The target was the ribonuclease P protein component from Bacteroidota.

Target sequence: MINSQTLGRTERLKSRKLIEQVFREGKSITAFPLRLTYARSAVAMSPLQAGFTASSKNFKKATDRNRIKRLLREAYRKQKHQLQSLAPEPEGPIVLFIIYTDKELPTFTLVEEKMKQLIDKLLNQLTINP

Starting nanobody sequence: QVQLQESGGGLVQPGGSLRLSCAASGLTFPNYDEGWFRQAPGKEREFVAMIDGENDDGDYADSVKGRFTISRDNGKNTVYLQMDSLKPEDTAVYYCAAAQQFLRPPGAFELYYSWGQGTQVTVSS

All structures and binding outcomes here were predicted by a model, not measured experimentally.

## Step 1: Positions 31 and 103

The binder mutations Asn31→Leu in CDR1 and Leu103→Gln in CDR3 (numbered sequentially along the chain) were strongly disfavored by the calculation. Asn31 had hydrogen-bonded to the target's Gly26 backbone, and Leu103 had rested against target Glu20 and Phe23. The variant could not be placed reliably, perhaps because leucine cannot make that bond and glutamine suits an aromatic surface less well.

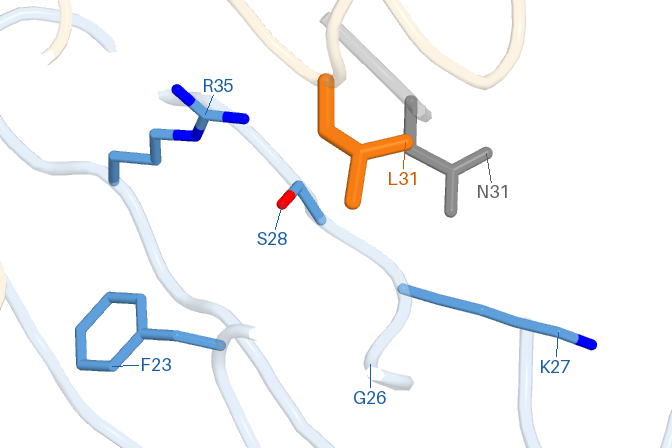
Asn31→Leu, with the old side chain gray, the new one orange, and target residues including Phe23 and Gly26 blue. In every panel, a dashed line is a polar contact in that particular model; only those that persist from model to model count as bonds in the text.

## Step 2: Two histidines

Computed binding fell sharply with Asn31→His and Tyr113→His. Asn31's bond to target Gly26 was again at stake, along with the packing of CDR3's Tyr113 against target Thr101. No dependable complex emerged, and neither histidine could be blamed alone.

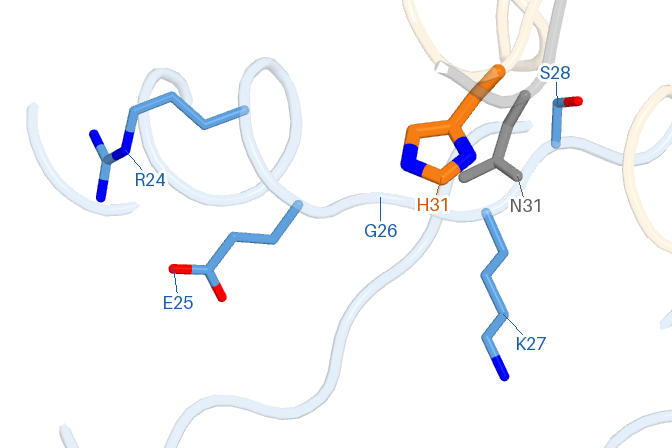
Asn31→His, overlaid on the earlier pose, near target Gly26 and Ser28.

## Step 3: The end of CDR3

Leu111→Met with Tyr113→Ile was predicted to be highly deleterious. Leu111 had lain against target Arg35, Ile99 and Thr101, with Tyr113 also touching Thr101. Both replacements were hydrophobic, so shape may have mattered, but the pose was too uncertain to tell.

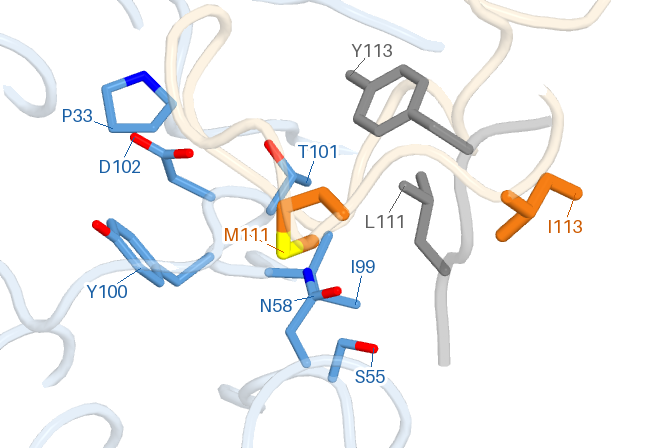
Leu111→Met and Tyr113→Ile on the earlier pose, beside target Ile99 and Thr101.

## Step 4: Positions 59, 104 and 107

The calculation heavily disfavored Asp59→His, Arg104→Pro and Gly107→Asn together, and found no trustworthy pose. Asp59 in CDR2 had touched target Ala31 and hydrogen-bonded to the Phe32 backbone. The two CDR3 residues only grazed the target, although adding proline and removing glycine could have reshaped their loop.

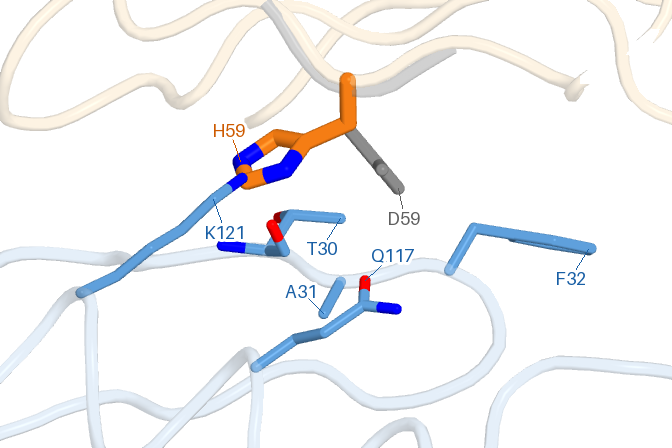
Asp59→His on the earlier pose, near target Ala31 and Phe32.

## Step 5: Positions 59 and 102

With Asp59→Leu and Phe102→Met, computed binding dropped steeply. The binder's placement became uncertain. Phe102 in CDR3 had only brushed target Phe23, so a plausible cause was that leucine cannot reproduce Asp59's hydrogen bond to the target backbone.

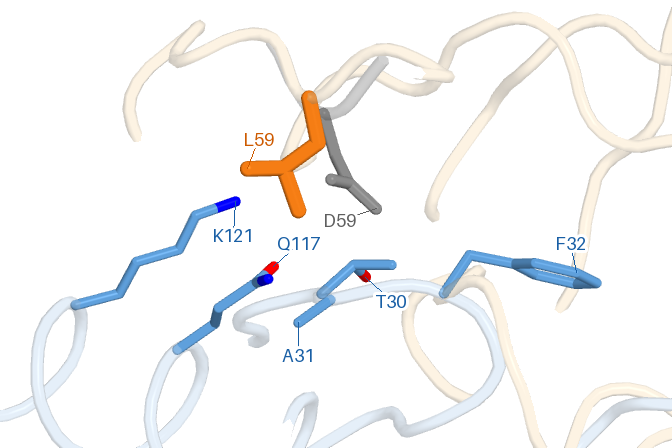
Asp59→Leu on the earlier pose, with target Thr30, Ala31 and Phe32.

## Step 6: Positions 54, 55 and 111

Glu54→Asn, Asn55→Thr and Leu111→Ile were jointly predicted to be beneficial. In CDR2, marginal contacts became real packing: Asn54 against target Lys27, and Thr55 against target Gln125. Ile111 kept leucine's packing partners but lacked its backbone bond to target Ser55, and binder Asp33 stopped packing against target Arg35. The closer CDR2 fit may have outweighed these losses. This became the best design so far.

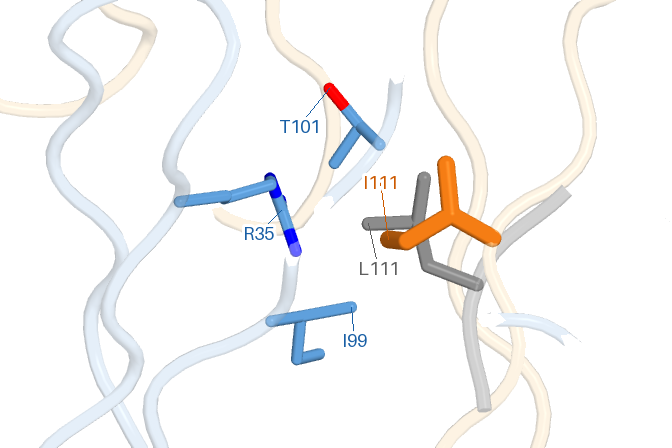
Leu111→Ile among target Arg35, Ile99 and Thr101.

## Step 7: Positions 32 and 54

Tyr32→Ile and Asn54→Tyr sent computed binding far down. Tyr32 in CDR1 had scarcely reached target Arg35, while Asn54 had leaned on target Lys27. A bulky ring might have crowded CDR2, but there was no reliable structure to confirm it.

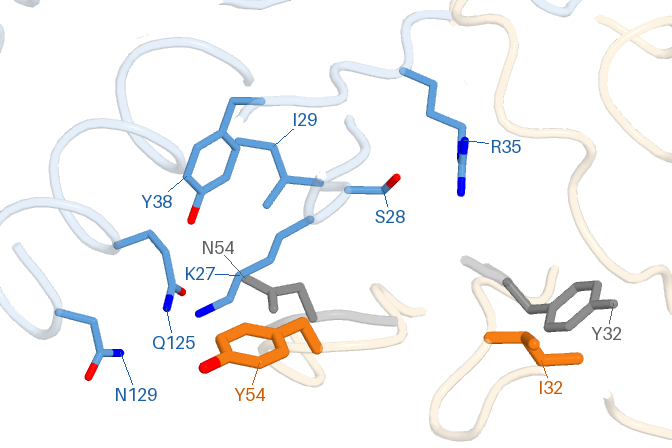
Asn54→Tyr and Tyr32→Ile on the earlier pose, with target Lys27 and Arg35.

## Step 8: Within CDR2

The calculation favored Asp52→Gln with Gly58→Thr, and both were carried forward. Asp52 had touched target Ile29 and bonded to the Thr30 backbone, whereas Gln52 lay against target Ser28. Thr58 made a backbone hydrogen bond to target Lys121, where glycine had no stable contact.

Nearby, binder Asn54 gained a bond to the target's Gly26 backbone and ceded its packing on Lys27 to binder Thr55. This rearrangement apparently compensated for a lost salt bridge between binder Asp59 and target Lys114.

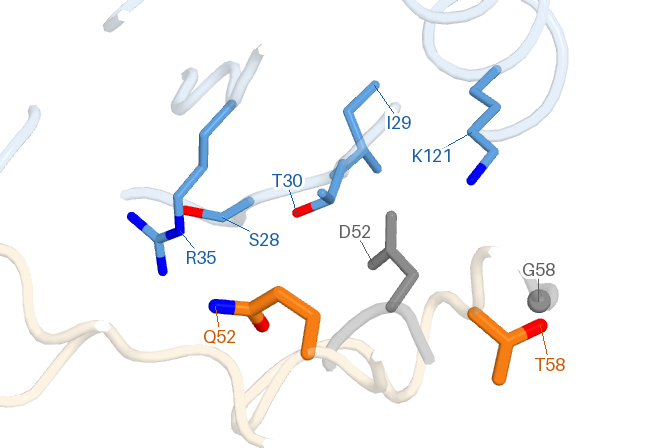
Asp52→Gln and Gly58→Thr with target Ser28, Thr30 and Lys121.

## Step 9: All three CDRs

Asn31→Tyr, Asp59→Ser and Gly107→Trp were predicted to be very deleterious as a set. Tyr31 reached target Phe23 and Trp107 reached target Arg16, but Asn31's bond, by then to target Ser28, disappeared. Ser59 lost hold of target Thr30, Ala31 and Phe32, and binder Asn54 and Thr55 released the target's Ser28 backbone. New aromatic packing seemed a poor exchange for this polar network.

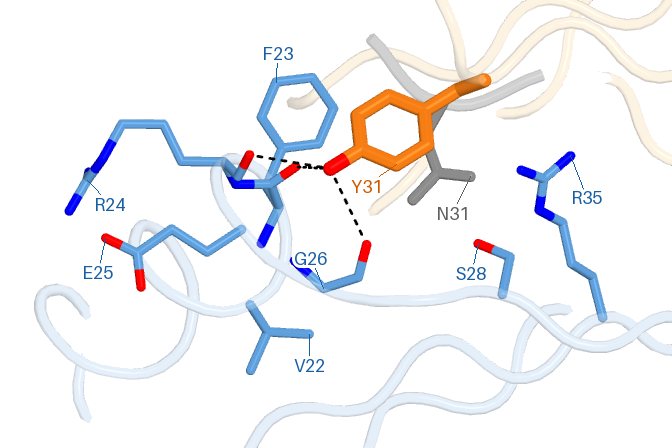
Asn31→Tyr beside target Phe23 and Ser28.

## Step 10: Two carboxylates

Asn54→Asp with Leu103→Glu was strongly disfavored by the calculation. Asp54 bonded to target Ser28 but lost asparagine's bonds to the Gly26 and Ser28 backbone, possibly because a carboxylate cannot donate hydrogen bonds. Glu103 left target Glu20 and Phe23, consistent with charge repulsion, and binder Phe109 lost contact with target Ile19 and Val22.

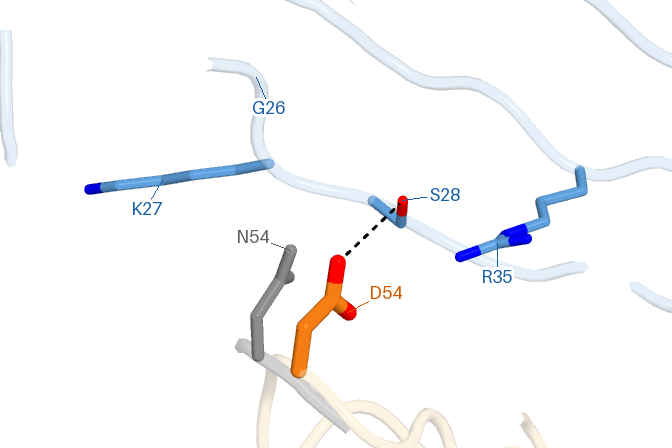
Asn54→Asp near target Gly26, Lys27 and Ser28.

## Step 11: Aromatics in CDR3

Computed binding went down with Gln101→Trp and Leu103→Tyr. Trp101 covered target Phe23, Arg35 and Ile99, while Tyr103 added target Arg16 and Ile19 to leucine's contacts. However, Gln101's hydrogen bonds to target Arg35 and Thr37 were gone. Covering polar groups without supplying partners may have cost more than the packing returned.

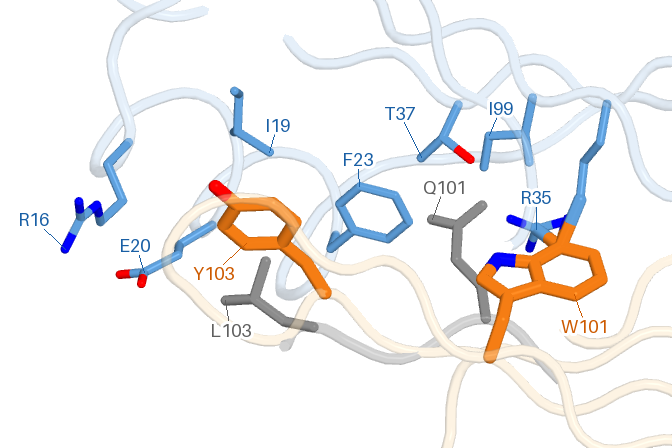
Gln101→Trp and Leu103→Tyr with target Glu20, Phe23 and Arg35.

## Step 12: Positions 59, 107 and 110

A large fall in computed binding followed Asp59→Gly, Gly107→Ser and Glu110→Leu. No convincing pose remained. Gly107 had hardly met the target, but Asp59 had bonded to the target's Phe32 backbone, and CDR3's Glu110 to target Ser55 and Ser56. Removing both carboxylates probably loosened separate anchors.

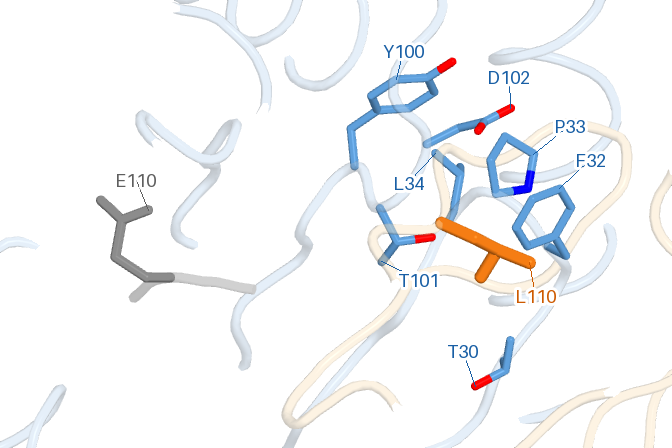
Glu110→Leu on the earlier pose, with target Phe32, Tyr100 and Thr101.

## Step 13: Positions 33, 54 and 55

Asp33→Gln, Asn54→Arg and Thr55→Leu were predicted to be severely deleterious. Asp33 in CDR1 had formed a salt bridge with target Arg35, which neutral glutamine cannot do. Asn54 and Thr55 had bonded to the target backbone around Ser28, where larger residues may not fit. The complex was too uncertain to separate these explanations.

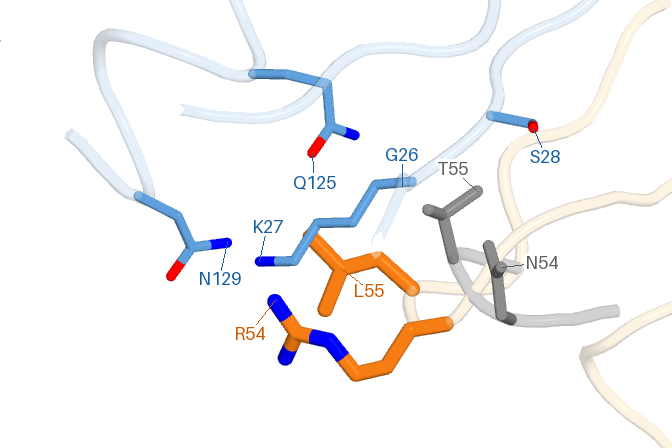
Asn54→Arg and Thr55→Leu on the earlier pose, near target Gly26, Lys27 and Ser28.

## Step 14: Two glutamates

The calculation disfavored Asp57→Glu with Gln101→Glu. Glu57 in CDR2 kept the salt bridge to target Lys121 but lost contact with Ile29, while Glu101 gained a salt bridge to target Arg35. Elsewhere, binder Asn54 and Ile111 lost hydrogen bonds to target Ser28 and Ser55, respectively. Added charge pairing apparently did not repay these disturbances.

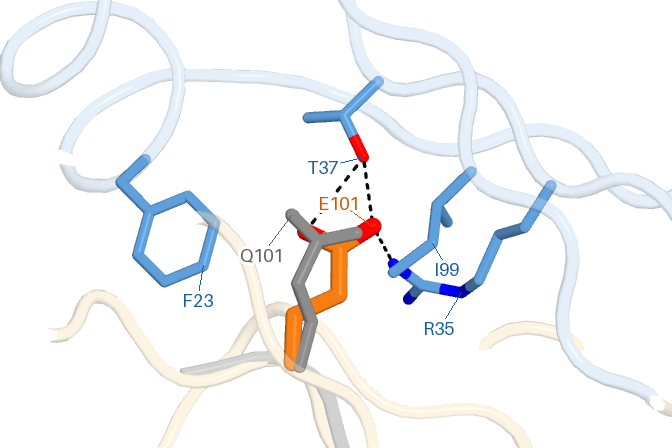
Gln101→Glu with target Phe23, Arg35 and Thr37.

## Step 15: Positions 52 and 111

Computed binding rose with Gln52→Ile and Ile111→Ser, giving a new best design so far. Ile52 kept the contact with target Ser28 and added Thr30, suggesting that a branched hydrophobic residue suited this strand. Ser111 retained the backbone bond to target Ser55 but gave up packing on Ile99 and Thr101, and binder Gln101 lost its bonds to target Arg35 and Thr37. The contacts explained the gain only partly.

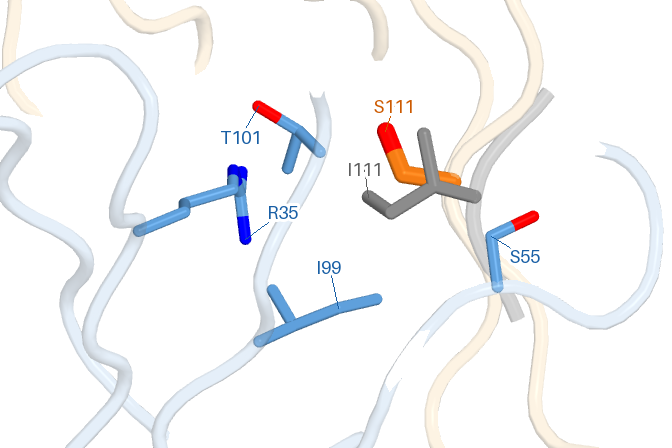
Ile111→Ser near target Ser55, Ile99 and Thr101.

## Step 16: Positions 33 and 102

Asp33→Ser with Phe102→Leu was heavily disfavored by the calculation. Neither new residue held a stable contact, the binder shifted, and its Glu110 lost a bond to target Ser55. Because Phe102 had only skimmed target Phe23, losing Asp33's salt bridge to target Arg35 was the likelier cause.

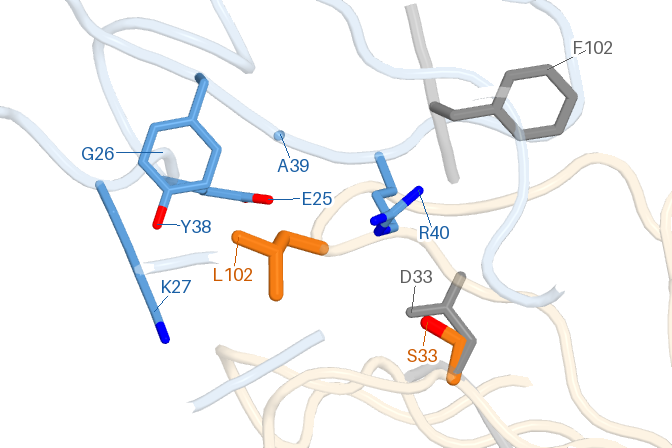
Phe102→Leu and Asp33→Ser, with the old binder overlaid on the new pose, near target Gly26, Lys27 and Tyr38.

## Step 17: Positions 99 and 110

Ala99→Leu and Glu110→Asp, both in CDR3, were predicted to be beneficial and were kept. Leu99 reached target Thr101, which alanine had not. The shorter Asp110 preserved the hydrogen bonds to target Ser56 and still touched Ser55, though without bonding to it. Binder Gln101 gained packing on target Phe23, and binder Pro106 a backbone bond to target Arg16, suggesting a better-seated loop.

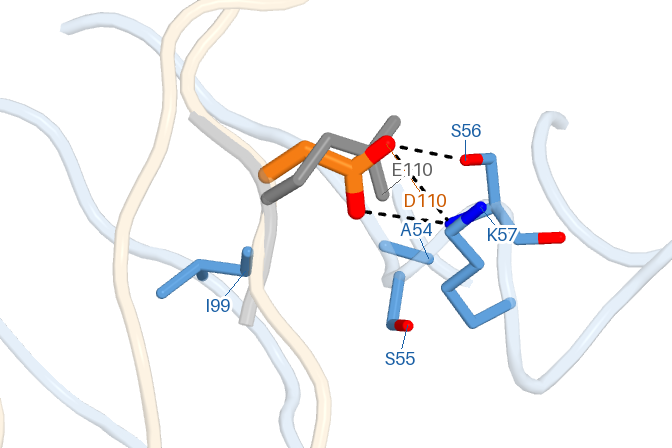
Glu110→Asp beside target Ser55, Ser56 and Lys57.

## The resulting design

Step 17 gave the best design overall, with computed binding far above the start. It carried Asp52→Ile, Glu54→Asn, Asn55→Thr, Gly58→Thr, Ala99→Leu, Glu110→Asp and Leu111→Ser.

Final sequence: QVQLQESGGGLVQPGGSLRLSCAASGLTFPNYDEGWFRQAPGKEREFVAMIIGNTDDTDYADSVKGRFTISRDNGKNTVYLQMDSLKPEDTAVYYCAALQQFLRPPGAFDSYYSWGQGTQVTVSS

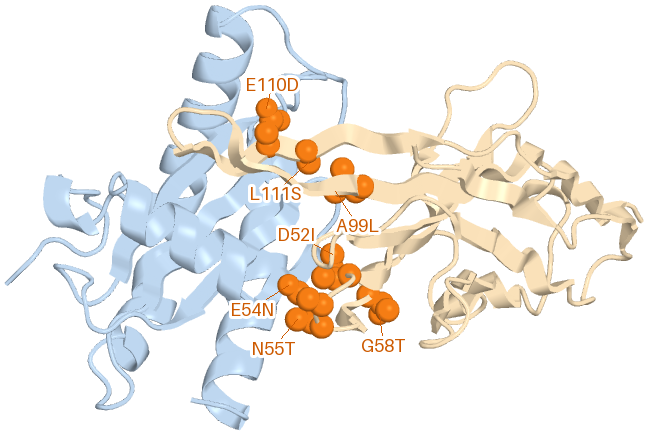
The final complex, with the target pale blue, the binder pale orange and side chains differing from the start as orange spheres.

## What this target wanted

Mutations always came in groups, so preferences at single positions remained inferences. Along target Gly26 to Phe32, the predictions favored a CDR2 with isoleucine at 52 for packing and compact polar residues bonding to the target backbone: Asn54, Thr55, Asp57 and Asp59. Binder Asp33 and Asp57 supplied negative charges for target Arg35 and Lys121.

In CDR3, the favored designs set hydrophobic Leu103 and Phe109 against the target helix bearing Phe23, neutral Gln101 beside target Arg35, and a carboxylate at 110 against target Ser56. Binder Leu99 and Tyr113 covered target Thr101, while position 111 could be small. The nanobody's framework residues Phe37 and Phe47, never varied, packed against target Phe32.

The predictions disfavored every combination that replaced binder Asn31, Asp33, Asp59, Gln101, Leu103 or Tyr113, as well as those changing the more lightly engaged Phe102 or Gly107. They also argued against bulky or charged residues at 54, and against adding aromatic packing or salt bridges at the expense of existing hydrogen bonds.